# Nanobody mutations against a DUF4364 family protein

Target, a DUF4364 family protein from a Thermoplasmatales archaeon: MGVKLINSRRSELEILADILSKSVDGAKKTEILYQVNLSYIQLRNYLSFLIDKGLIEKETDREGKTLYRTSEKGSELLEKLNEVISLLD

Starting nanobody, numbered sequentially along the chain: DVQLQESGGGLVQAGGSLRLSCAASGSTISDYDFGWWRQAPGKEREFVARIDSFGDTSLADSVKGRFTISIDSAENTLALQMNRLKPEDTAVYYCFAENADEYWGQGTQVTVSS

In silico complex, binder last:
């Protein structure tokens, strides 16, 4: 859920933290979409950004399912984001 | 829910080609991964190909370079182009859709004669 800073919309940093958190143990695209409450376009944009920065890694299982897993760098960022968010609660 | 109907199966000689189609109807198609699985007599159902809603595709090693999966969003149809077919490709081919739940077509028989 996270904190709403100045308006009723979630900040981009809050959304990044949510995605990273849900992906720590590996997540399917549909799990992230539903649990973070994003549109397909938003999810594509955030995942592209996270993958490009090395914060999330794509894994394909033997049945062709793609899992998105928070990298070590992504976990470090998540920890720092959570610290910031907690100071605003 | 999504409803799936396969077509295009049949008998083909080894080395030949066949194109399977799967019509998808029902709720929002963009929420699903789509794919093909197959089952030969006496064997477990095995993965063949998958395409996700971002358009990324995956193929089983046994069919890479020979099979191509595609989707036509305007027609809401999934296709499997099968080239250089081998007798080992003989199976019932199932169209498959997945979100939180799994949806399967009835299957279409592909028989590759030597």

All structures and binding outcomes here are computed predictions, not measurements.

## Round 1: S to L at position 53, F to R at position 54

In the binder's CDR2, S53 hydrogen-bonds to target K29, and F54 rests against target R44 and L47. With leucine and arginine in their place, predicted affinity falls. No reliable pose emerges, though an arginine could be repelled by target R44. The starting sequence remains the working design.

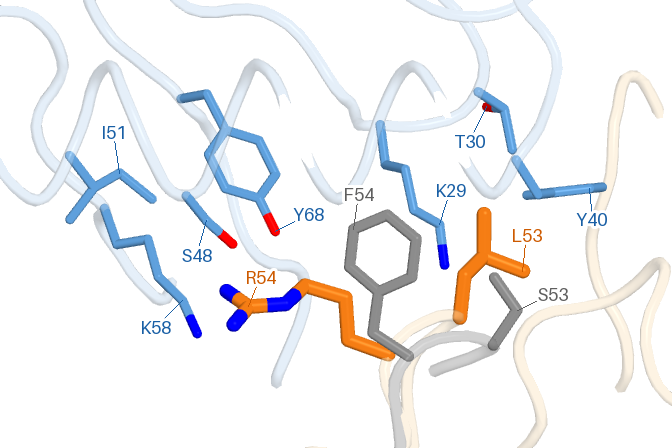
Binder L53 and R54 overlaid on the earlier pose near target K29 and K58, with old side chains gray, new ones orange and target residues blue. The close-ups each come from a single predicted structure, whose polar contacts are dashed; the text counts only contacts that most of the models share.

## Round 2: I to L at position 29, S to G at position 30

In CDR1, binder I29 has no lasting target contact, and S30 only grazes target Y40. Predicted affinity holds about level. L29 and G30 behave like their predecessors, which may explain the tolerance, although binder S53 now meets target Y40. Neither mutation is kept.

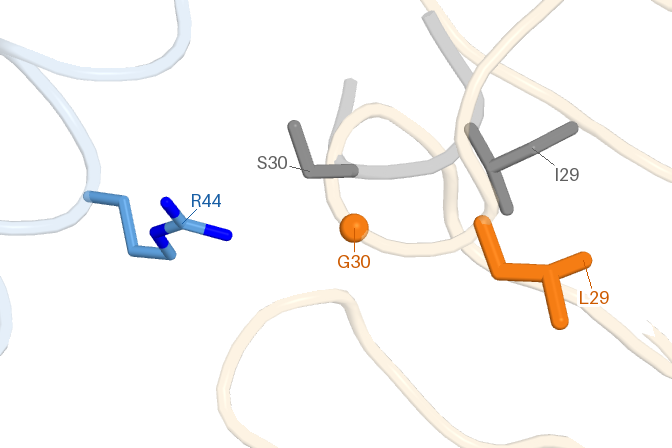
Binder L29 and G30 with target R44, the old binder overlaid on the new pose.

## Round 3: R to Q at position 50, F to V at position 54

Binder R50 hydrogen-bonds to the backbone of target E63 and lies along target G64 and K65, while F54 covers target R44 and L47. The mutations lower predicted affinity and are dropped. The variant cannot be placed with confidence; both shorter side chains may fail to reach their partners.

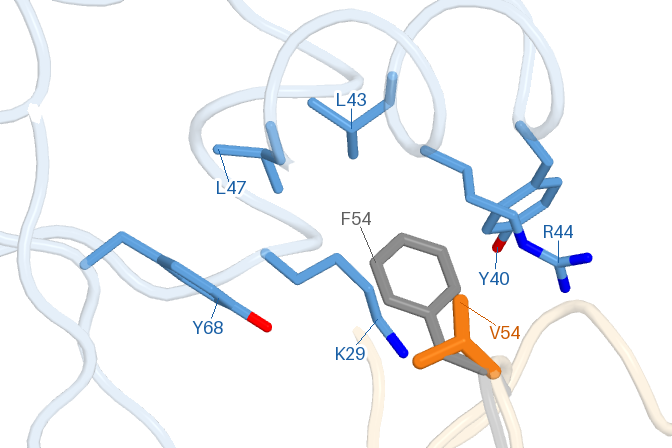
F to V at position 54, overlaid on the earlier pose near target R44 and L47.

## Round 4: F to Y at position 54, E to D at position 98

Binder F54 sits against target R44 and L47, and E98 in CDR3 forms a salt bridge with target K65. Predicted affinity falls, so the working design stands. The pose is uncertain, but the added hydroxyl may fit poorly, or the shorter acid may miss the lysine.

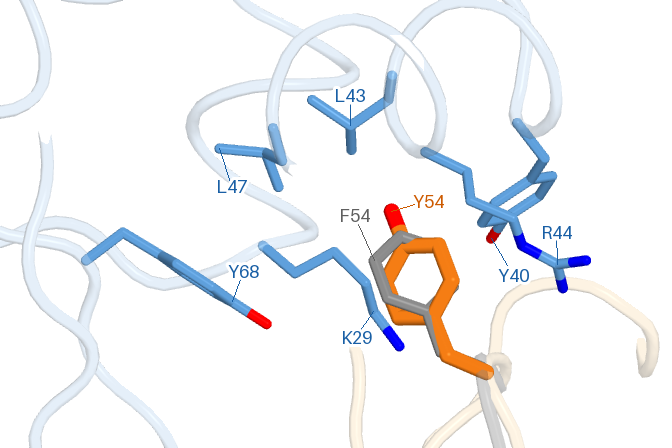
F to Y at position 54, overlaid on the earlier pose near target L47 and Y68.

## Round 5: D to Q at position 31, D to H at position 56

Binder D31 touches target Y40 and makes a backbone hydrogen bond to it, while D56 pairs with target K58. Predicted affinity falls sharply, and the pair is discarded. No dependable pose results. Removing two acids plausibly weakens attraction to a site rich in lysine and arginine.

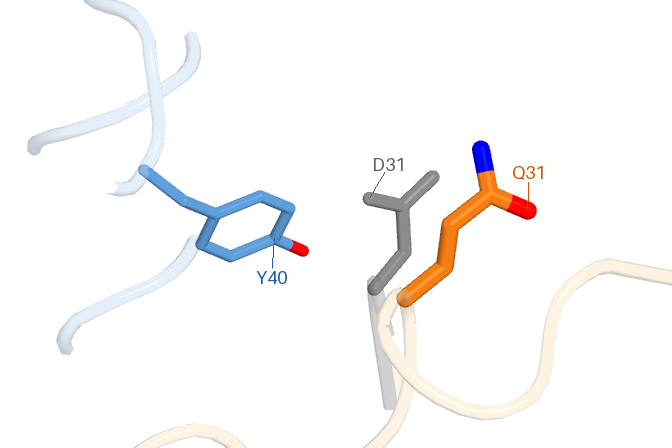
D to Q at position 31, overlaid on the earlier pose beside target Y40.

## Round 6: S to L at position 58, E to W at position 98

Binder S58 brushes target T60 and G64, and E98 pairs with target K65. A fall in predicted affinity leaves the working design unchanged. The binding mode is unresolved, but tryptophan cannot keep the salt bridge, and either larger residue might crowd the target.

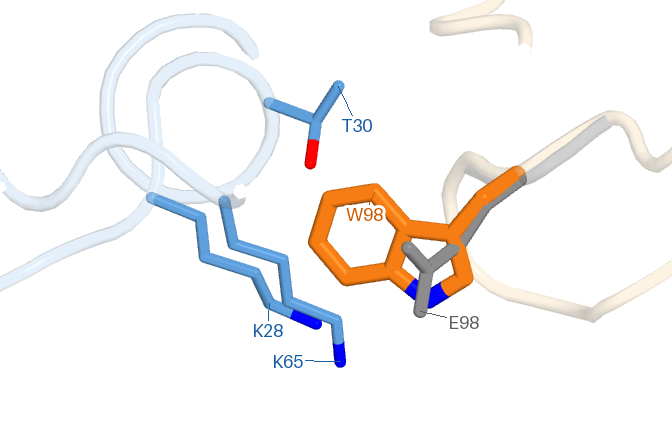
E to W at position 98, overlaid on the earlier pose near target T30 and K65.

## Round 7: D to M at position 31, F to D at position 54

Binder D31 contacts target Y40, and F54 contacts target R44 and L47. Predicted affinity is essentially unchanged, and neither mutation is carried forward.

M31 lies against target L33 and Y34. D54 forms salt bridges with target K29 and K58 and a hydrogen bond with target Y68, and binder S30 settles against target Y40. However, binder D33 loses its salt bridge to target K29, and binder F47 leaves target G64. The gains and losses may cancel.

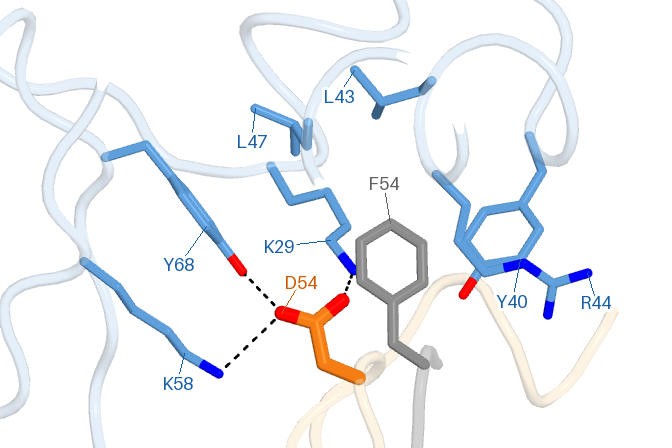
F to D at position 54, with target K29, K58 and Y68.

## Round 8: S to G at position 30, S to I at position 53

Binder S30 skims target Y40, and S53 hydrogen-bonds to target K29. Predicted affinity rises, and this becomes the working design.

G30 makes a backbone hydrogen bond to target R44, while I53 nestles against target K29 and R44. Lysine and arginine have long hydrocarbon stems, which may suit isoleucine. Glycine brings no gain in round 2, hinting at a role for I53, though the two may cooperate.

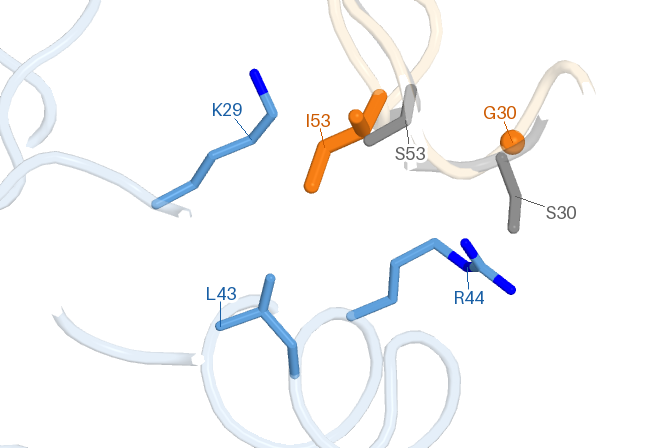
Binder G30 and I53 with target K29, L43 and R44, the old binder overlaid on the new pose.

## Round 9: D to A at position 33, I to M at position 53

Binder D33 forms a salt bridge with target K29, and I53 leans on that lysine and target R44. Predicted affinity falls steeply, so both residues stay. Without a trustworthy pose the cause is unclear, but alanine removes a charge partner for the lysine just as its nonpolar neighbor changes shape.

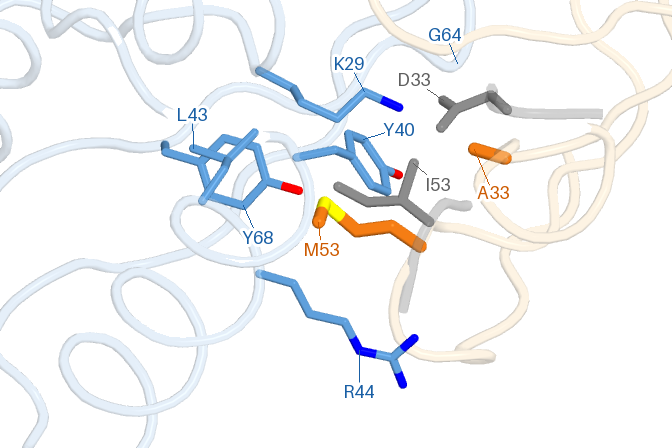
Binder A33 and M53, with target K29, L43 and R44.

## Round 10: D to S at position 31, D to E at position 52

In the working design, D31 rests on target Y40 and D52 forms a salt bridge with target K58. The mutations bring a large fall in predicted affinity and are set aside. No clear pose is found. Glutamate may be too long for the bridge, and serine gives up a negative charge.

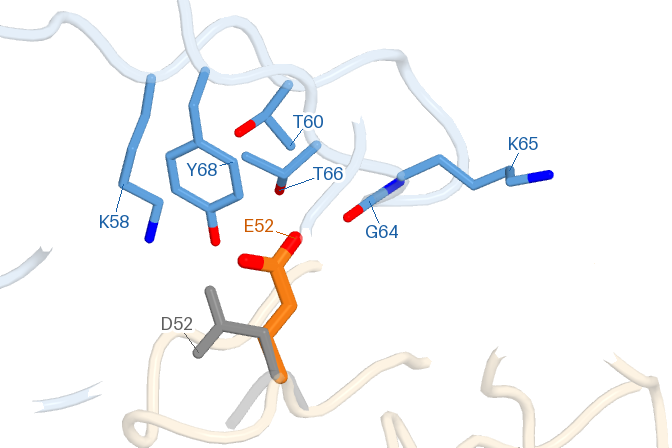
D to E at position 52, overlaid on the earlier pose near target K58 and T66.

## Round 11: I to L at position 29, F to L at position 54

Binder I29 makes no stable target contact, while F54 touches target R44, L47 and Y68. Predicted affinity rises, and both leucines join the working design.

L29 still has no steady partner. L54 keeps target R44 and L47, and binder I53 now also reaches target L43. Leucine may fit this helix better than a ring does, although an indirect contribution from L29 cannot be excluded.

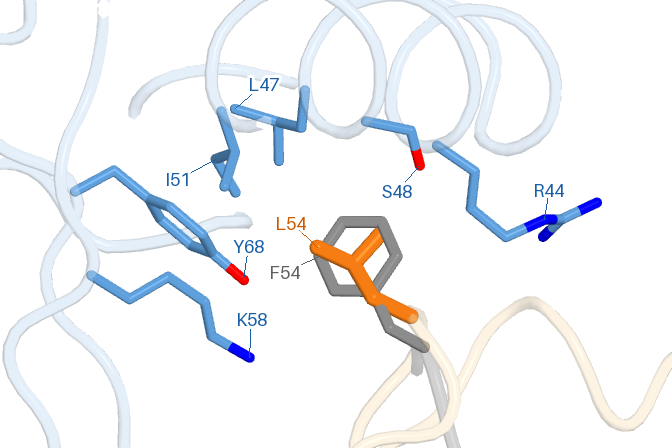
F to L at position 54, with target R44, L47 and Y68.

## Round 12: D to F at position 33, D to E at position 56

Binder D33 and D56 form salt bridges with target K29 and K58, respectively. Predicted affinity falls heavily, and both aspartates are retained. The variant has no convincing pose. Phenylalanine puts uncharged bulk beside a lysine, and the longer glutamate may misalign the other bridge.

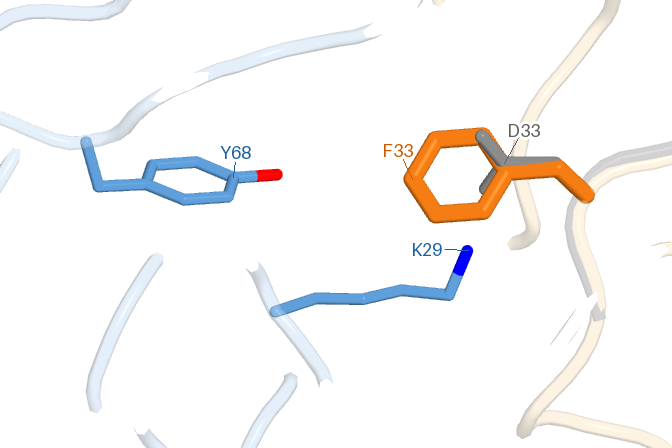
D to F at position 33, overlaid on the earlier pose near target K29 and Y68.

## Round 13: D to T at position 31, S to D at position 58

Binder D31 now pairs with target R44 as well as touching target Y40, and S58 lightly contacts target T60 and G64. Predicted affinity falls far below that of the working design, which stays. The geometry is uncertain, but threonine cannot form the salt bridge, and burying a charge at binder position 58 could be costly.

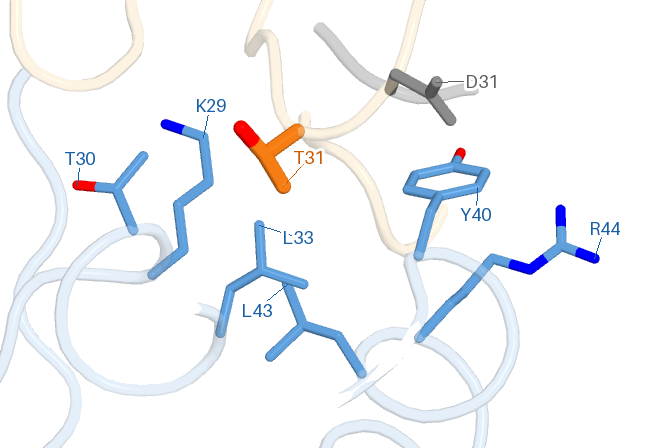
D to T at position 31, with target Y40 and R44.

## Round 14: D to I at position 31, R to N at position 50

Binder D31 engages target Y40 and R44, while R50 holds the backbone of target E63 and lies along target G64 and K65. A sharp fall in predicted affinity rules the pair out.

I31 touches target Y40, but N50 scarcely reaches target G64 and T66. Binder G30 and I53 both lose target R44, though binder E102 gains a salt bridge to target K65. Losing arginine's hold on the target loop is a plausible cause, consistent with round 3.

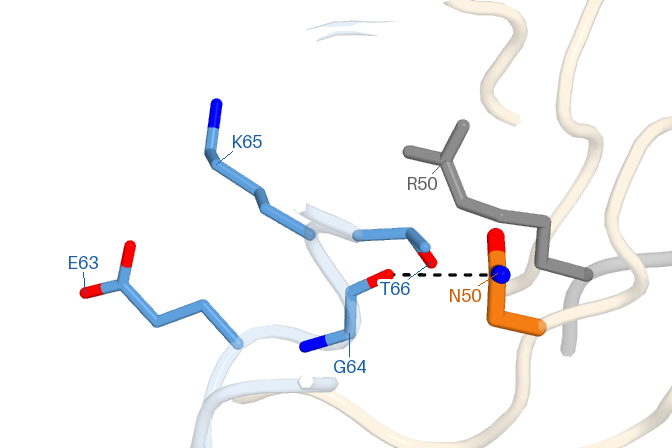
R to N at position 50, with target E63, G64, K65 and T66.

## Round 15: D to W at position 31, L to Q at position 54

Binder D31 meets target Y40 and R44, and L54 meets target R44 and L47. Predicted affinity falls, and the variant is not kept.

W31 spreads over target K29, T30, L33, Y40 and L43, with a backbone hydrogen bond to that lysine. Q54 touches target I51 and Y68 and hydrogen-bonds to target K58 and Y68, while binder T28 reaches target Y40. Yet binder G30 and I53 lose target R44, and I53 also loses target L43. The new contacts apparently do not repay those displaced.

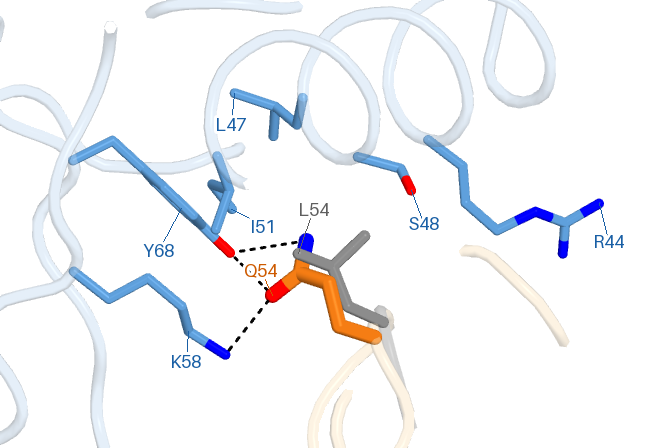
L to Q at position 54, with target I51, K58 and Y68.

## Round 16: D to I at position 31, S to Y at position 58

Binder D31 lies on target Y40 and pairs with target R44, while S58 hardly reaches target T60 and G64. With these mutations predicted affinity rises, and both enter the working design.

I31 rests against target L33. Y58 covers target T60 and G64 and hydrogen-bonds to target K58. Binder G30 and I53 lose target R44, and binder F47 loses target R62. Tyrosine may fill space that serine leaves open while adding a polar contact that leucine cannot. I31 also appears in round 14, so its value probably depends on the accompanying mutation.

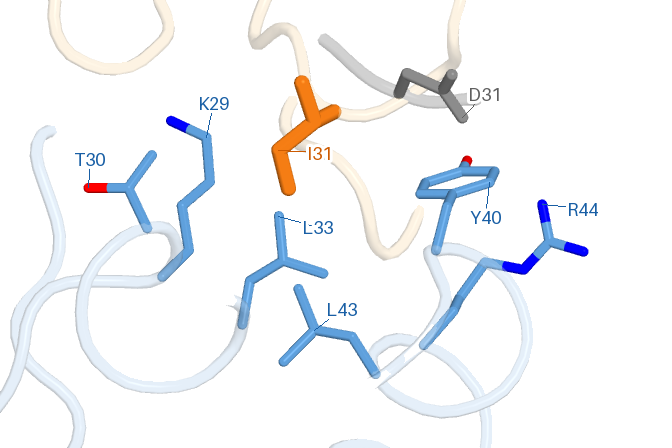
D to I at position 31, with target L33, Y40 and R44.

## Round 17: G to V at position 30, L to Y at position 54

Binder G30 now makes a backbone hydrogen bond to target Y40, and L54 sits against target R44 and L47. Predicted affinity falls steeply, and neither mutation is adopted.

V30 touches target Y40 without the hydrogen bond. Y54 contacts target R44 and S48 but leaves L47, and binder I53 loses target L43. The added bulk may shift both binder loops along the helix.

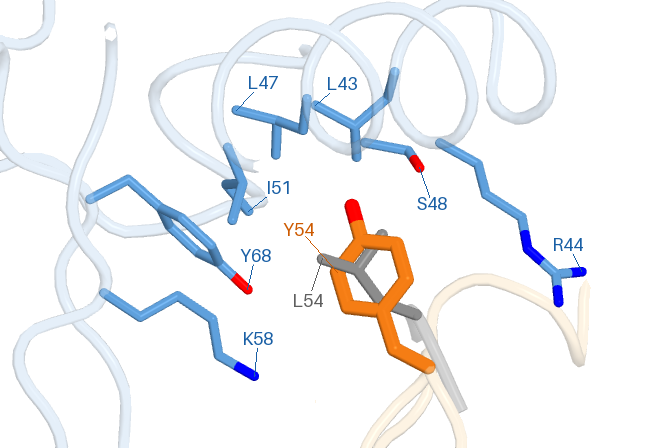
L to Y at position 54, with target R44, L47 and S48.

## The final design and what the target wants

The best design comes from round 16 and carries L29, G30, I31, I53, L54 and Y58, with predicted affinity far above the start and a confidently modelled interface.

Final sequence: DVQLQESGGGLVQAGGSLRLSCAASGSTLGIYDFGWWRQAPGKEREFVARIDILGDTYLADSVKGRFTISIDSAENTLALQMNRLKPEDTAVYYCFAENADEYWGQGTQVTVSS

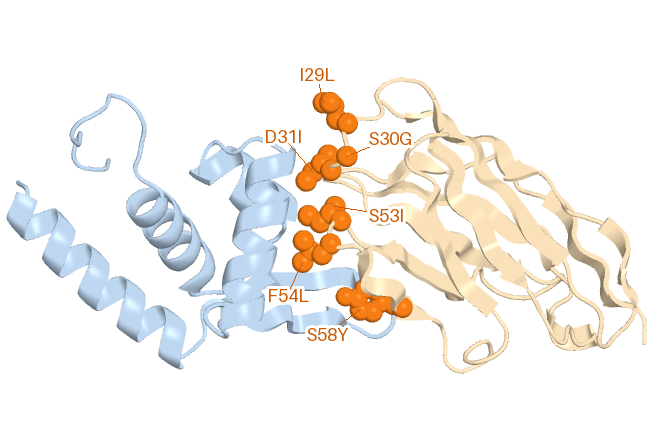
The whole final complex, with the target pale blue, the binder pale orange and side chains that differ from the start as orange spheres.

The predictions favor acids facing the target's lysines: binder D33 for target K29, D52 and D56 for target K58, and E98 for target K65. Binder R50 holds the backbone of target E63, while framework W37 and F47 rest against the same residue.

Around these charges, they favor medium-sized aliphatic side chains: binder I31 on target L33, I53 on target K29 and L43, and L54 on target R44 and L47. Glycine suits binder position 30 beside target Y40, and tyrosine at position 58 supplies both a ring and a hydrogen bond.

They disfavor removing or resizing those acids, shortening binder R50, and placing tyrosine or arginine at position 54. Variants with serine, threonine or glutamine at position 31 also fare poorly, and extra contacts from bulky residues do not ensure higher predicted affinity. Because every round pairs two mutations, these preferences for individual positions remain inferences.